Biochemist: What are we starting from, and how does it sit?

The target, phenylalanyl-tRNA synthetase subunit alpha from the Bacteroidota/Chlorobiota group, possibly one domain of it: MKKDIEFPQIENVFVTIAKNEEKDMWQVYLLNRHQEQLDTVMVTSKGYGKKGGKEQKTSVLRHMIPQIEPGEYALIEPIDQQVFHLNNEYWVSFFIKGQLYDKKYIFVPETIIQDNLSFIKELGMQGVLHQ

The starting nanobody: QVQLQESGGGLVQAGGSLRLSCAASGNLFIILAMGWYRQAPGKEREFVASILSDGKKYYADSVKGRFTISRDNAKNTVYLQMNSLKPEDTAVYYCAVVGIRDGESLEPYQYWGQGTQVTVSS

Structure prediction before any mutation:
């Protein structure tokens, strides 16, 4: 093909791993800071990396969220601190105004640490925001 | 494998009409959206219209009011009625279908047709 179609770049749609202090747990959220609603949101999550020089993988988890309005968010899943030493990948797809978009968000090892936390105003929680 | 068969393109005078159709075939998939993109020579492919599985329809601003998208779910076929055609509508029109492959995966994939030429003469 002379030139493949490129989808428009996605800005202001974020994945965050945030600490829920009330429940004493970490949770993964999708934030829609874009001005349009997201339709038929699909999320595939998986972890991979090395432990003692040996490759390790988690189960692959999948989620569907019918709709996320502008300025809103959705809980994807809880996440256990025991996997923070892995790459934690979130492949997200959705429609904006009838067009498909996707983006891969990867939290590399040691990203989810106290020094990297910032306040996520939509959640009222401290977390690591991935653009 | 998903196969997309487009038809309905051709040469038409400005102000005229054409109707494009695209039939999707293949096993073991769920269709989330069907639609049309177009690409004029030397330009990027651009969105034209789509219809989502819940029936919502979307149009590019440049075609609103002139183009109408519809679908026949029994035939897995999407249509684009193009009225009041202008020379700037001249392009190769591509059918696009977003679907989920086999039952073990929920990862949407966008399939493309081979394209059909639409030429609008002044």
């Amino acid at each position: 093909m002379k030139k493949d179609i490129e989808f428009p770049q996605i800005e202001n749609v974020f994945v965050t791993i945030a600490k829920n202090e009330e429940k004493d747990m970490w949770q993964v959220y999708l934030l829609n800071r874009h001005q349009e609603q997201l339709d038929t949101v699909m999320v595939t999550s998986k972890g991979y990396g090395k432990k003692g020089g040996k490759e390790q993988k988690t189960s692959v988890l999948r989620h569907m969220i019918p709709q996320i309005e502008p300025g809103e968010y959705a809980l994807i899943e809880p996440i256990d601190q025991q996997v923070f030493h892995l790459n934690n990948e979130y492949w997200v797809s959705f429609f904006i105004k009838g067009q498909l978009y996707d983006k891969k968000y990867i939290f590399v090892p040691e990203t989810i640490i106290q020094d990297n936390l910032s306040f996520i105003k939509e959640l009222g929680m401290q977390g690591v925001l991935h653009q | 494998q998903v196969q997309l068969q487009e038809s309905g393109g051709g040469l038409v005078q400005a102000g005229g009409s054409l109707r494009l159709s695209c039939a999707a075939s293949g096993n073991l998939f769920i269709i989330l959206a069907m639609g049309w993109y177009r690409q004029a020579p030397g330009k990027e492919r651009e969105f034209v219209a789509s219809i989502l599985s819940d029936g919502k329809k979307y149009y590019a601003d440049s075609v609103k009011g002139r183009f109408t998208i519809s679908r026949d779910n029994a035939k897995n076929t999407v249509y684009l009625q193009m009225n009041s055609l202008k020379p700037e509508d001249t392009a190769v029109y591509y059918c696009a279908v977003v679907g989920i492959r086999d039952g073990e995966s929920l990862e949407p994939y966008q399939y493309w047709g081979q394209g059909t030429q639409v030429t609008v003469s002044s």

Structural biologist: The structures are computational predictions, and every outcome is judged from the modelled interface rather than measured. Numbering runs sequentially along each chain, without an antibody scheme.

The binder's L32 and A33 in CDR1, L52 in CDR2 and V98 in CDR3 gather around the target's F95. In CDR2, S50 hydrogen-bonds to the backbone of target G98, and Y58 to target D39. Framework F47 rests against target Q99, while CDR3's L106, E107 and P108 meet the target's R62, W91 and M42, respectively.

Biochemist: I'm curious whether L32I/L52P/S105F/Q110W holds the target more firmly than this parent sequence.

Structural biologist: No, far less firmly, the prediction says. No reliable pose emerges. L32 and L52 both lay against target F95, while CDR3's S105 and Q110 only grazed the target. Proline might distort CDR2, but the substitutions can't be judged separately.

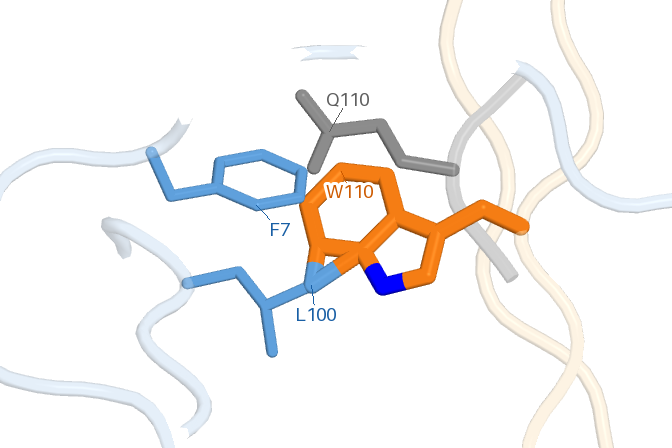
Q110W beside target F7 and L100, with the old side chain gray, the new one orange and target residues blue. The close-ups each come from a single predicted structure, whose polar contacts are dashed; some don't hold up in repeat predictions, and the text doesn't count them.

Biochemist: Would E107D be preferred over the parent sequence?

Structural biologist: No, neither is predicted to bind better. The shorter acid still lies against target W91 and adds a hydrogen bond to target T44, without evident benefit. E107 stays.

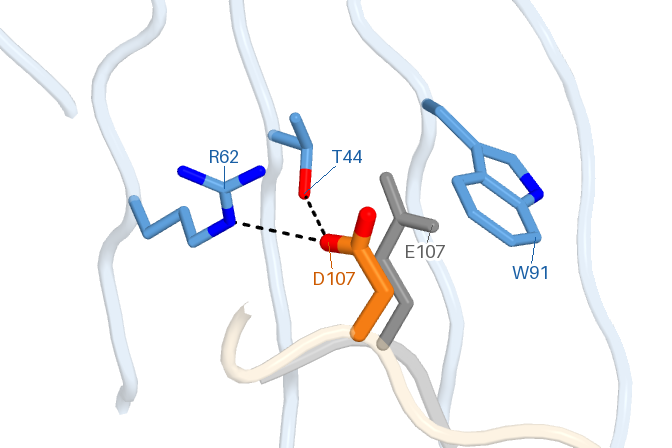
E107D with target T44, R62 and W91.

Biochemist: How should A33F/Y58D rank?

Structural biologist: Far below the parent sequence in predicted binding, with no dependable pose. Phenylalanine may crowd the place where A33 met target F95. Aspartate removes the ring that lay on target K97 and G98, and could repel target D39. Either might be responsible.

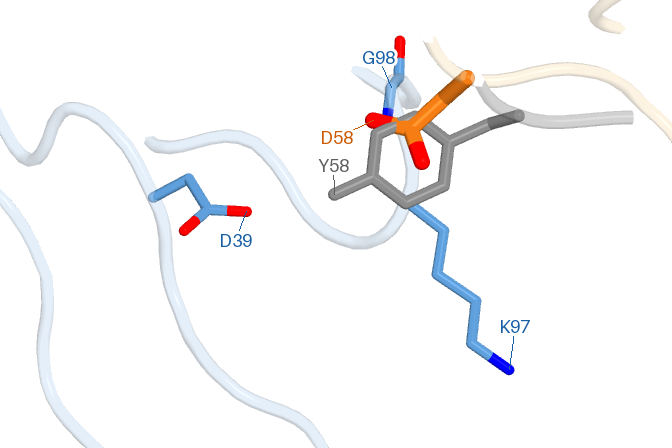
Y58D with target D39, K97 and G98.

Biochemist: Tell me plainly whether L52I helps or harms.

Structural biologist: It harms predicted binding. Isoleucine keeps the contact with target F95 but trades target G98 for D39. Branching nearer the backbone may suit this spot less well, even with equally greasy chemistry.

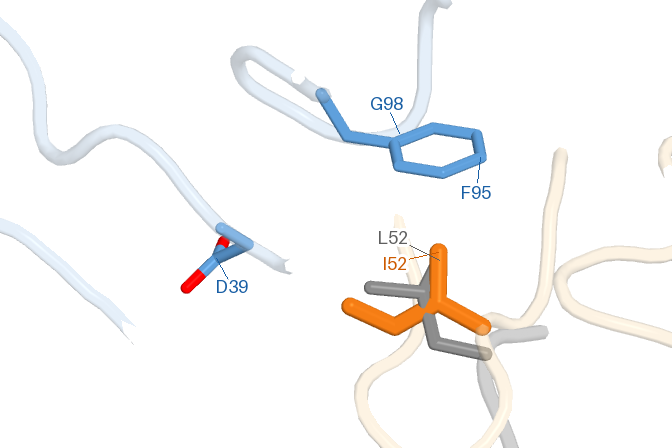
L52I with target D39, F95 and G98.

Biochemist: Is E107R a poorer binder?

Structural biologist: No, it is predicted to be better, and becomes the parent sequence. Arginine lies against target W91 as glutamate did, and the binder's P108 gains contact with target S93. A positive side chain may suit that aromatic ring better than either acid, though that is an inference.

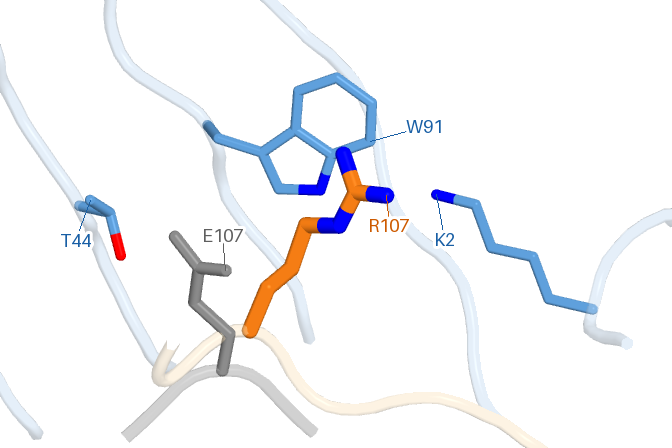
E107R with target K2, T44 and W91.

Biochemist: Hypothetically, would D54N/L106F make binding worse or better?

Structural biologist: Better, as modelled, and both carry forward. L106 rested on target R62, whereas the broader phenylalanine also covers M42, H63 and M64. In CDR2, position 54 goes from no steady contact to brushing target D39 and T40. The binder's L52 now reaches D39, and its K56 forms a salt bridge there. Removing a nearby negative charge could help, but the credit can't be divided.

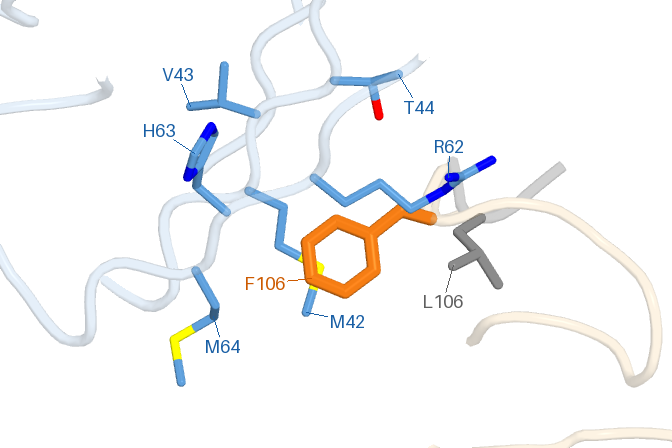
L106F with target M42, V43, T44, R62, H63 and M64.

Biochemist: Does Y58T/S105Q/F106V/Y109E grip more firmly than the new parent sequence?

Structural biologist: No, far less firmly by prediction, and it finds no convincing pose. S105 and Y109 were marginal contacts. I suspect the loss of the rings at 58 and 106, since threonine and valine are too short to cover the same target surface.

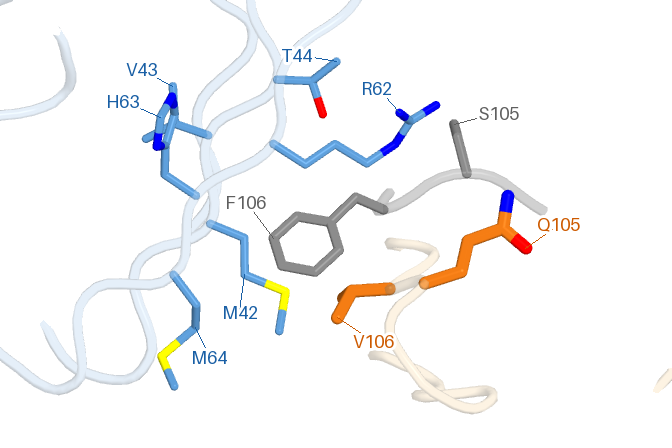
F106V and S105Q, laid onto the earlier design's pose, with target M42, V43, T44, R62, H63 and M64.

Biochemist: Would Y109K be preferred for engaging the target?

Structural biologist: No, the predictions put it level, so the parent sequence stays. This CDR3 tyrosine skimmed target F7, and lysine skims target L100 instead. The binder's F106 lets go of target M64 without an apparent cost.

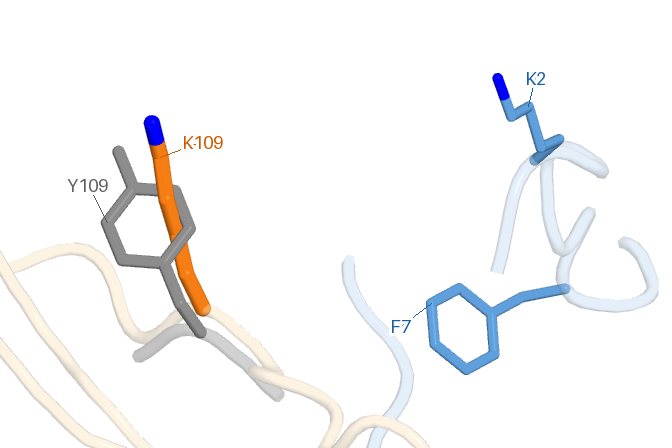
Y109K with target K2 and F7.

Biochemist: Where does I100W/F106Y rank?

Structural biologist: Below the parent sequence in modelled binding. At CDR3 position 100, tryptophan keeps isoleucine's contact with target M42 and adds R62. Y106 leaves the patch that phenylalanine covered for target T44 and V60, its backbone hydrogen-bonding to T44, and the binder's L52 loses target D39. The larger residues may compete for room.

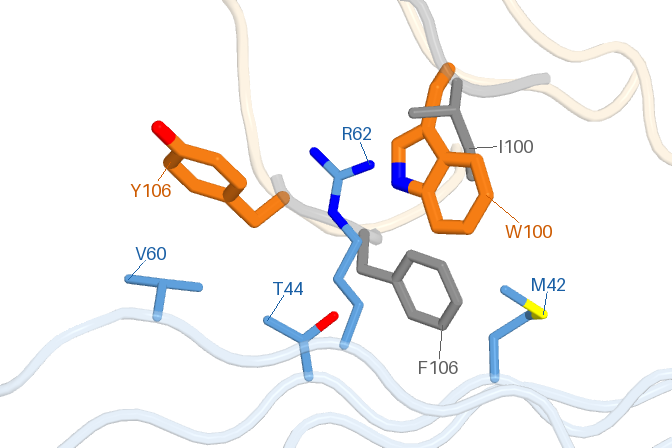
F106Y and I100W, with the old binder laid onto the new pose, beside target M42, T44, V60 and R62.

Biochemist: Plainly, does L32F/R101A/Y109F/Y111F help or harm?

Structural biologist: It greatly harms predicted binding, leaving no trustworthy pose. The CDR3 positions had little or no target contact, but L32 sat against target M42 and F95. A ring may be too bulky there, although changes to CDR3's shape could also matter.

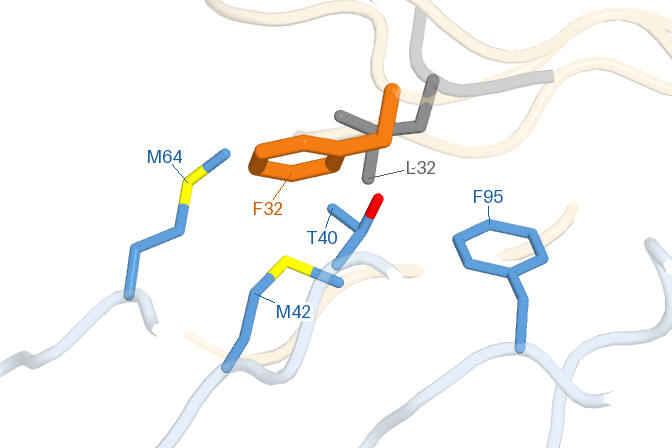
L32F with target T40, M42, M64 and F95.

Biochemist: Is L52F/R101E/S105D/Y111F a poorer binder than the parent sequence?

Structural biologist: Yes, far poorer in the prediction. Previously unengaged positions reach target K3, E101 by a salt bridge and F111 by packing, while position 105 remains marginal. F52 keeps target F95 and G98 but loses D39. The binder also shifts, separating its L32, Y37 and K56 from target M42, Q99 and D39, respectively. The new contacts apparently don't compensate.

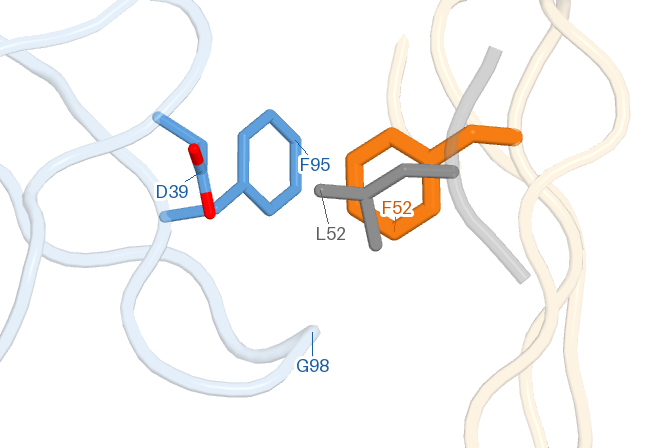
L52F with target D39, F95 and G98.

Biochemist: Would Y109Q make things worse or better?

Structural biologist: Neither, as computed, and it isn't kept. The faint touch on target F7 disappears, and the binder's F106 again loses target M64. Together with the lysine result, this suggests the ring at 109 contributes little.

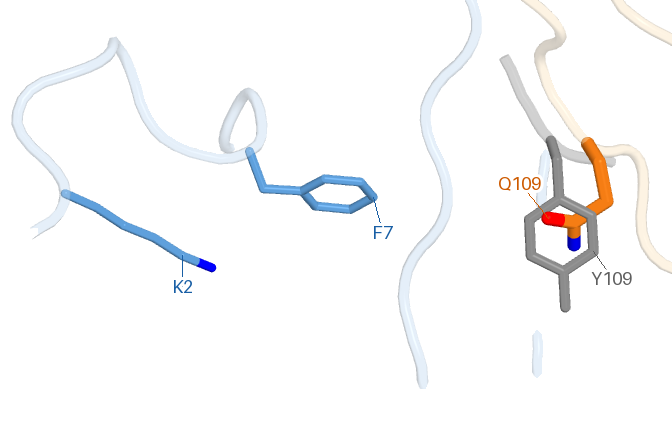
Y109Q with target K2 and F7.

Biochemist: I'd like to know whether S50R leaves the target more firmly bound.

Structural biologist: No, it is expected to bind far less firmly. Arginine keeps the hydrogen bond to target G98's backbone, but the pose moves. The binder's Y37 and F47 lose target Q99, and its L32 slides from target M42 to T40. New contacts from binder F29 to target R62 and binder N54 to target D39 don't rescue it. There is probably too little room for a long side chain.

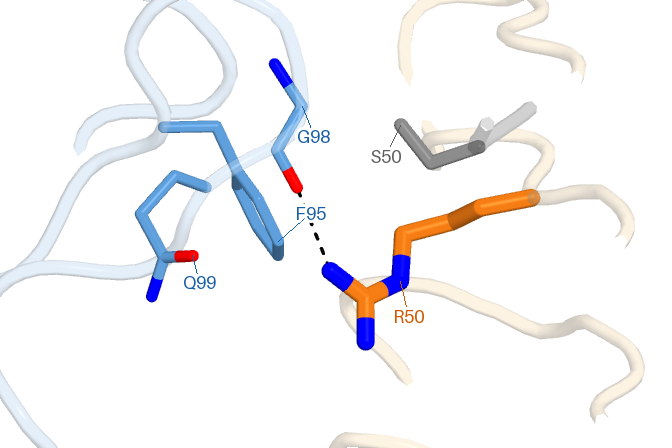
S50R with target F95, G98 and Q99.

Biochemist: Would S50N/F106I/P108L/Y109A be preferred?

Structural biologist: No, the parent sequence is predicted to bind far better. N50 still bonds to target G98, yet the framework again loses target Q99. I106 abandons phenylalanine's patch for target T44, K46, V60 and W91. L108 keeps target S93 but gives up proline's contacts with M42 and L100, and A109 has no steady partner. Both CDR2 and CDR3 seem to sit differently, so blame is uncertain.

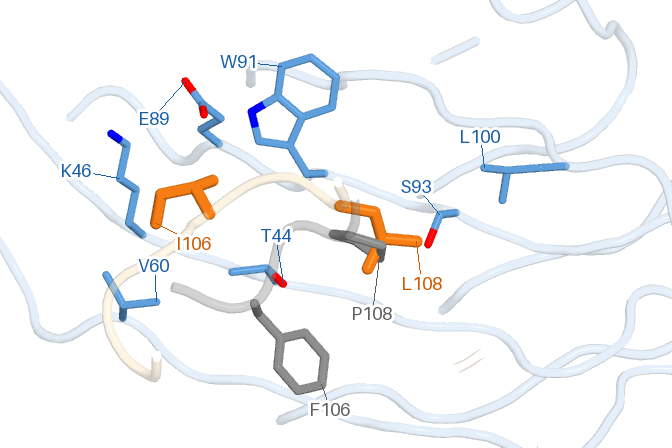
F106I and P108L, with the old binder laid onto the new pose, beside target T44, K46, V60, E89, W91, S93 and L100.

Biochemist: How should L32I/K57I/G99V/G103E rank?

Structural biologist: Above the parent sequence in predicted binding, and it takes over. I32 keeps leucine's contacts with target M42 and F95, while positions 57 and 99 still have no steady partner. E103, unengaged as glycine, makes a backbone hydrogen bond with target R62. The binder's S105 and the backbone of R107 bond to target T44, and its N54 to target D39.

In exchange, the binder's Y37, L52 and F106 lose target Q99, G98 and M42, respectively. Replacing glycines may steady CDR3, but no substitution is isolated.

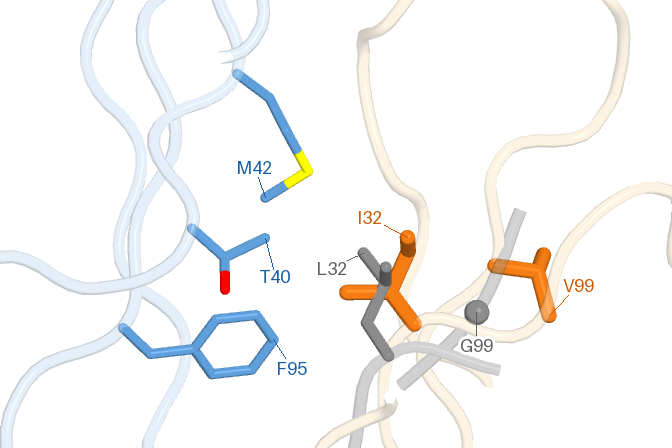
L32I and G99V with target T40, M42 and F95.

Biochemist: Does E103Q/F106D/R107Y/Q110L help or harm?

Structural biologist: It does great harm to predicted binding. Positions 103, 106 and 107 lose all steady contact, including the backbone bonds with target R62 and T44. L110 settles on target L100, which glutamine only brushed, but the pose shifts and the binder's I32 and L52 leave target F95. A small acid seems a poor replacement for the ring at 106, though it doesn't change alone.

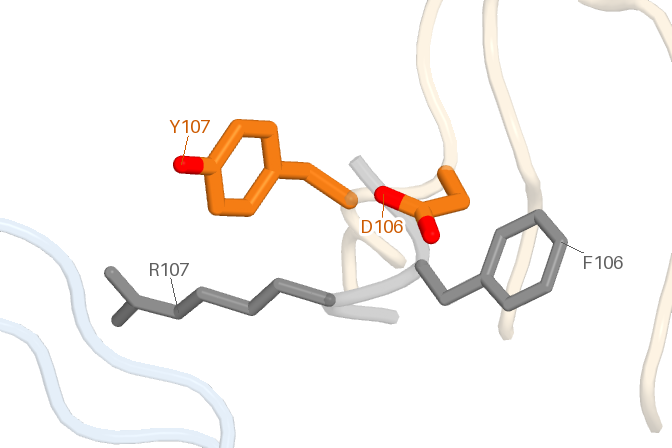
R107Y and F106D, with the old binder laid onto the new pose and no target residue close enough to draw.

Biochemist: Is P108S a poorer binder?

Structural biologist: Yes, poorer as modelled. Serine hydrogen-bonds to target S93 and keeps L100, but loses M42, which the binder's I100 and F106 pick up. The bonds from binder S105 and R107 to target T44 vanish. Proline's rigidity probably holds this stretch in register.

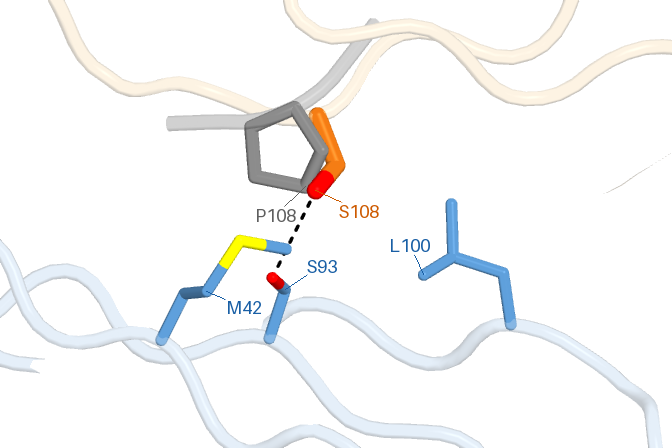
P108S with target M42, S93 and L100.

Biochemist: Which design comes out best overall?

Structural biologist: The one carrying L32I/D54N/K57I/G99V/G103E/L106F/E107R. It is predicted to bind far better than the start, with a confidently modelled interface.

Its sequence: QVQLQESGGGLVQAGGSLRLSCAASGNLFIIIAMGWYRQAPGKEREFVASILSNGKIYYADSVKGRFTISRDNAKNTVYLQMNSLKPEDTAVYYCAVVVIRDEESFRPYQYWGQGTQVTVSS

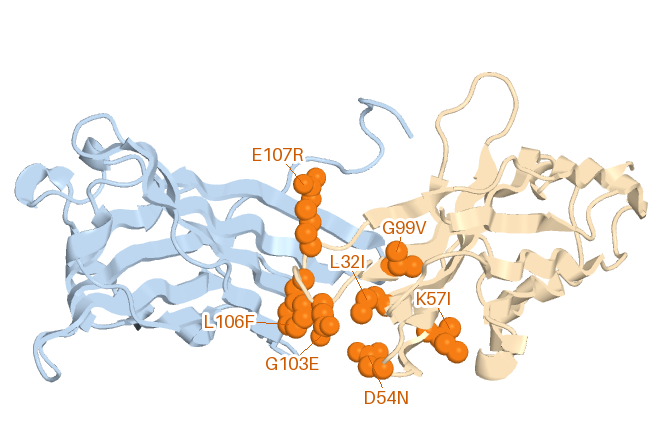
The whole final complex, with the target pale blue, the binder pale orange and side chains that differ from the start as orange spheres.

Biochemist: So what does this target want?

Structural biologist: The predictions favor modest hydrophobic side chains around target F95: isoleucine or leucine at binder position 32, alanine at 33, leucine at 52 and valine at 98. Along the target's K97 to Q99 loop, they favor a small hydrogen-bonding S50, flanked by the rings of F47 and Y58. Target D39 is well matched by the binder's neutral N54 and positive K56.

In CDR3, they favor F106 against target R62, H63 and M64, R107 against target W91, and P108 against target M42, S93 and L100, with the loop hydrogen-bonded to target T44 and R62. Position 109 tolerates lysine or glutamine.

They disfavor arginine at 50, isoleucine at 52 and serine at 108. Rings at 32 or 33, and replacements for Y58 or F106, also look risky, though those appear only in combinations. An added hydrogen bond or salt bridge is no assurance of better predicted binding, especially when established contacts give way.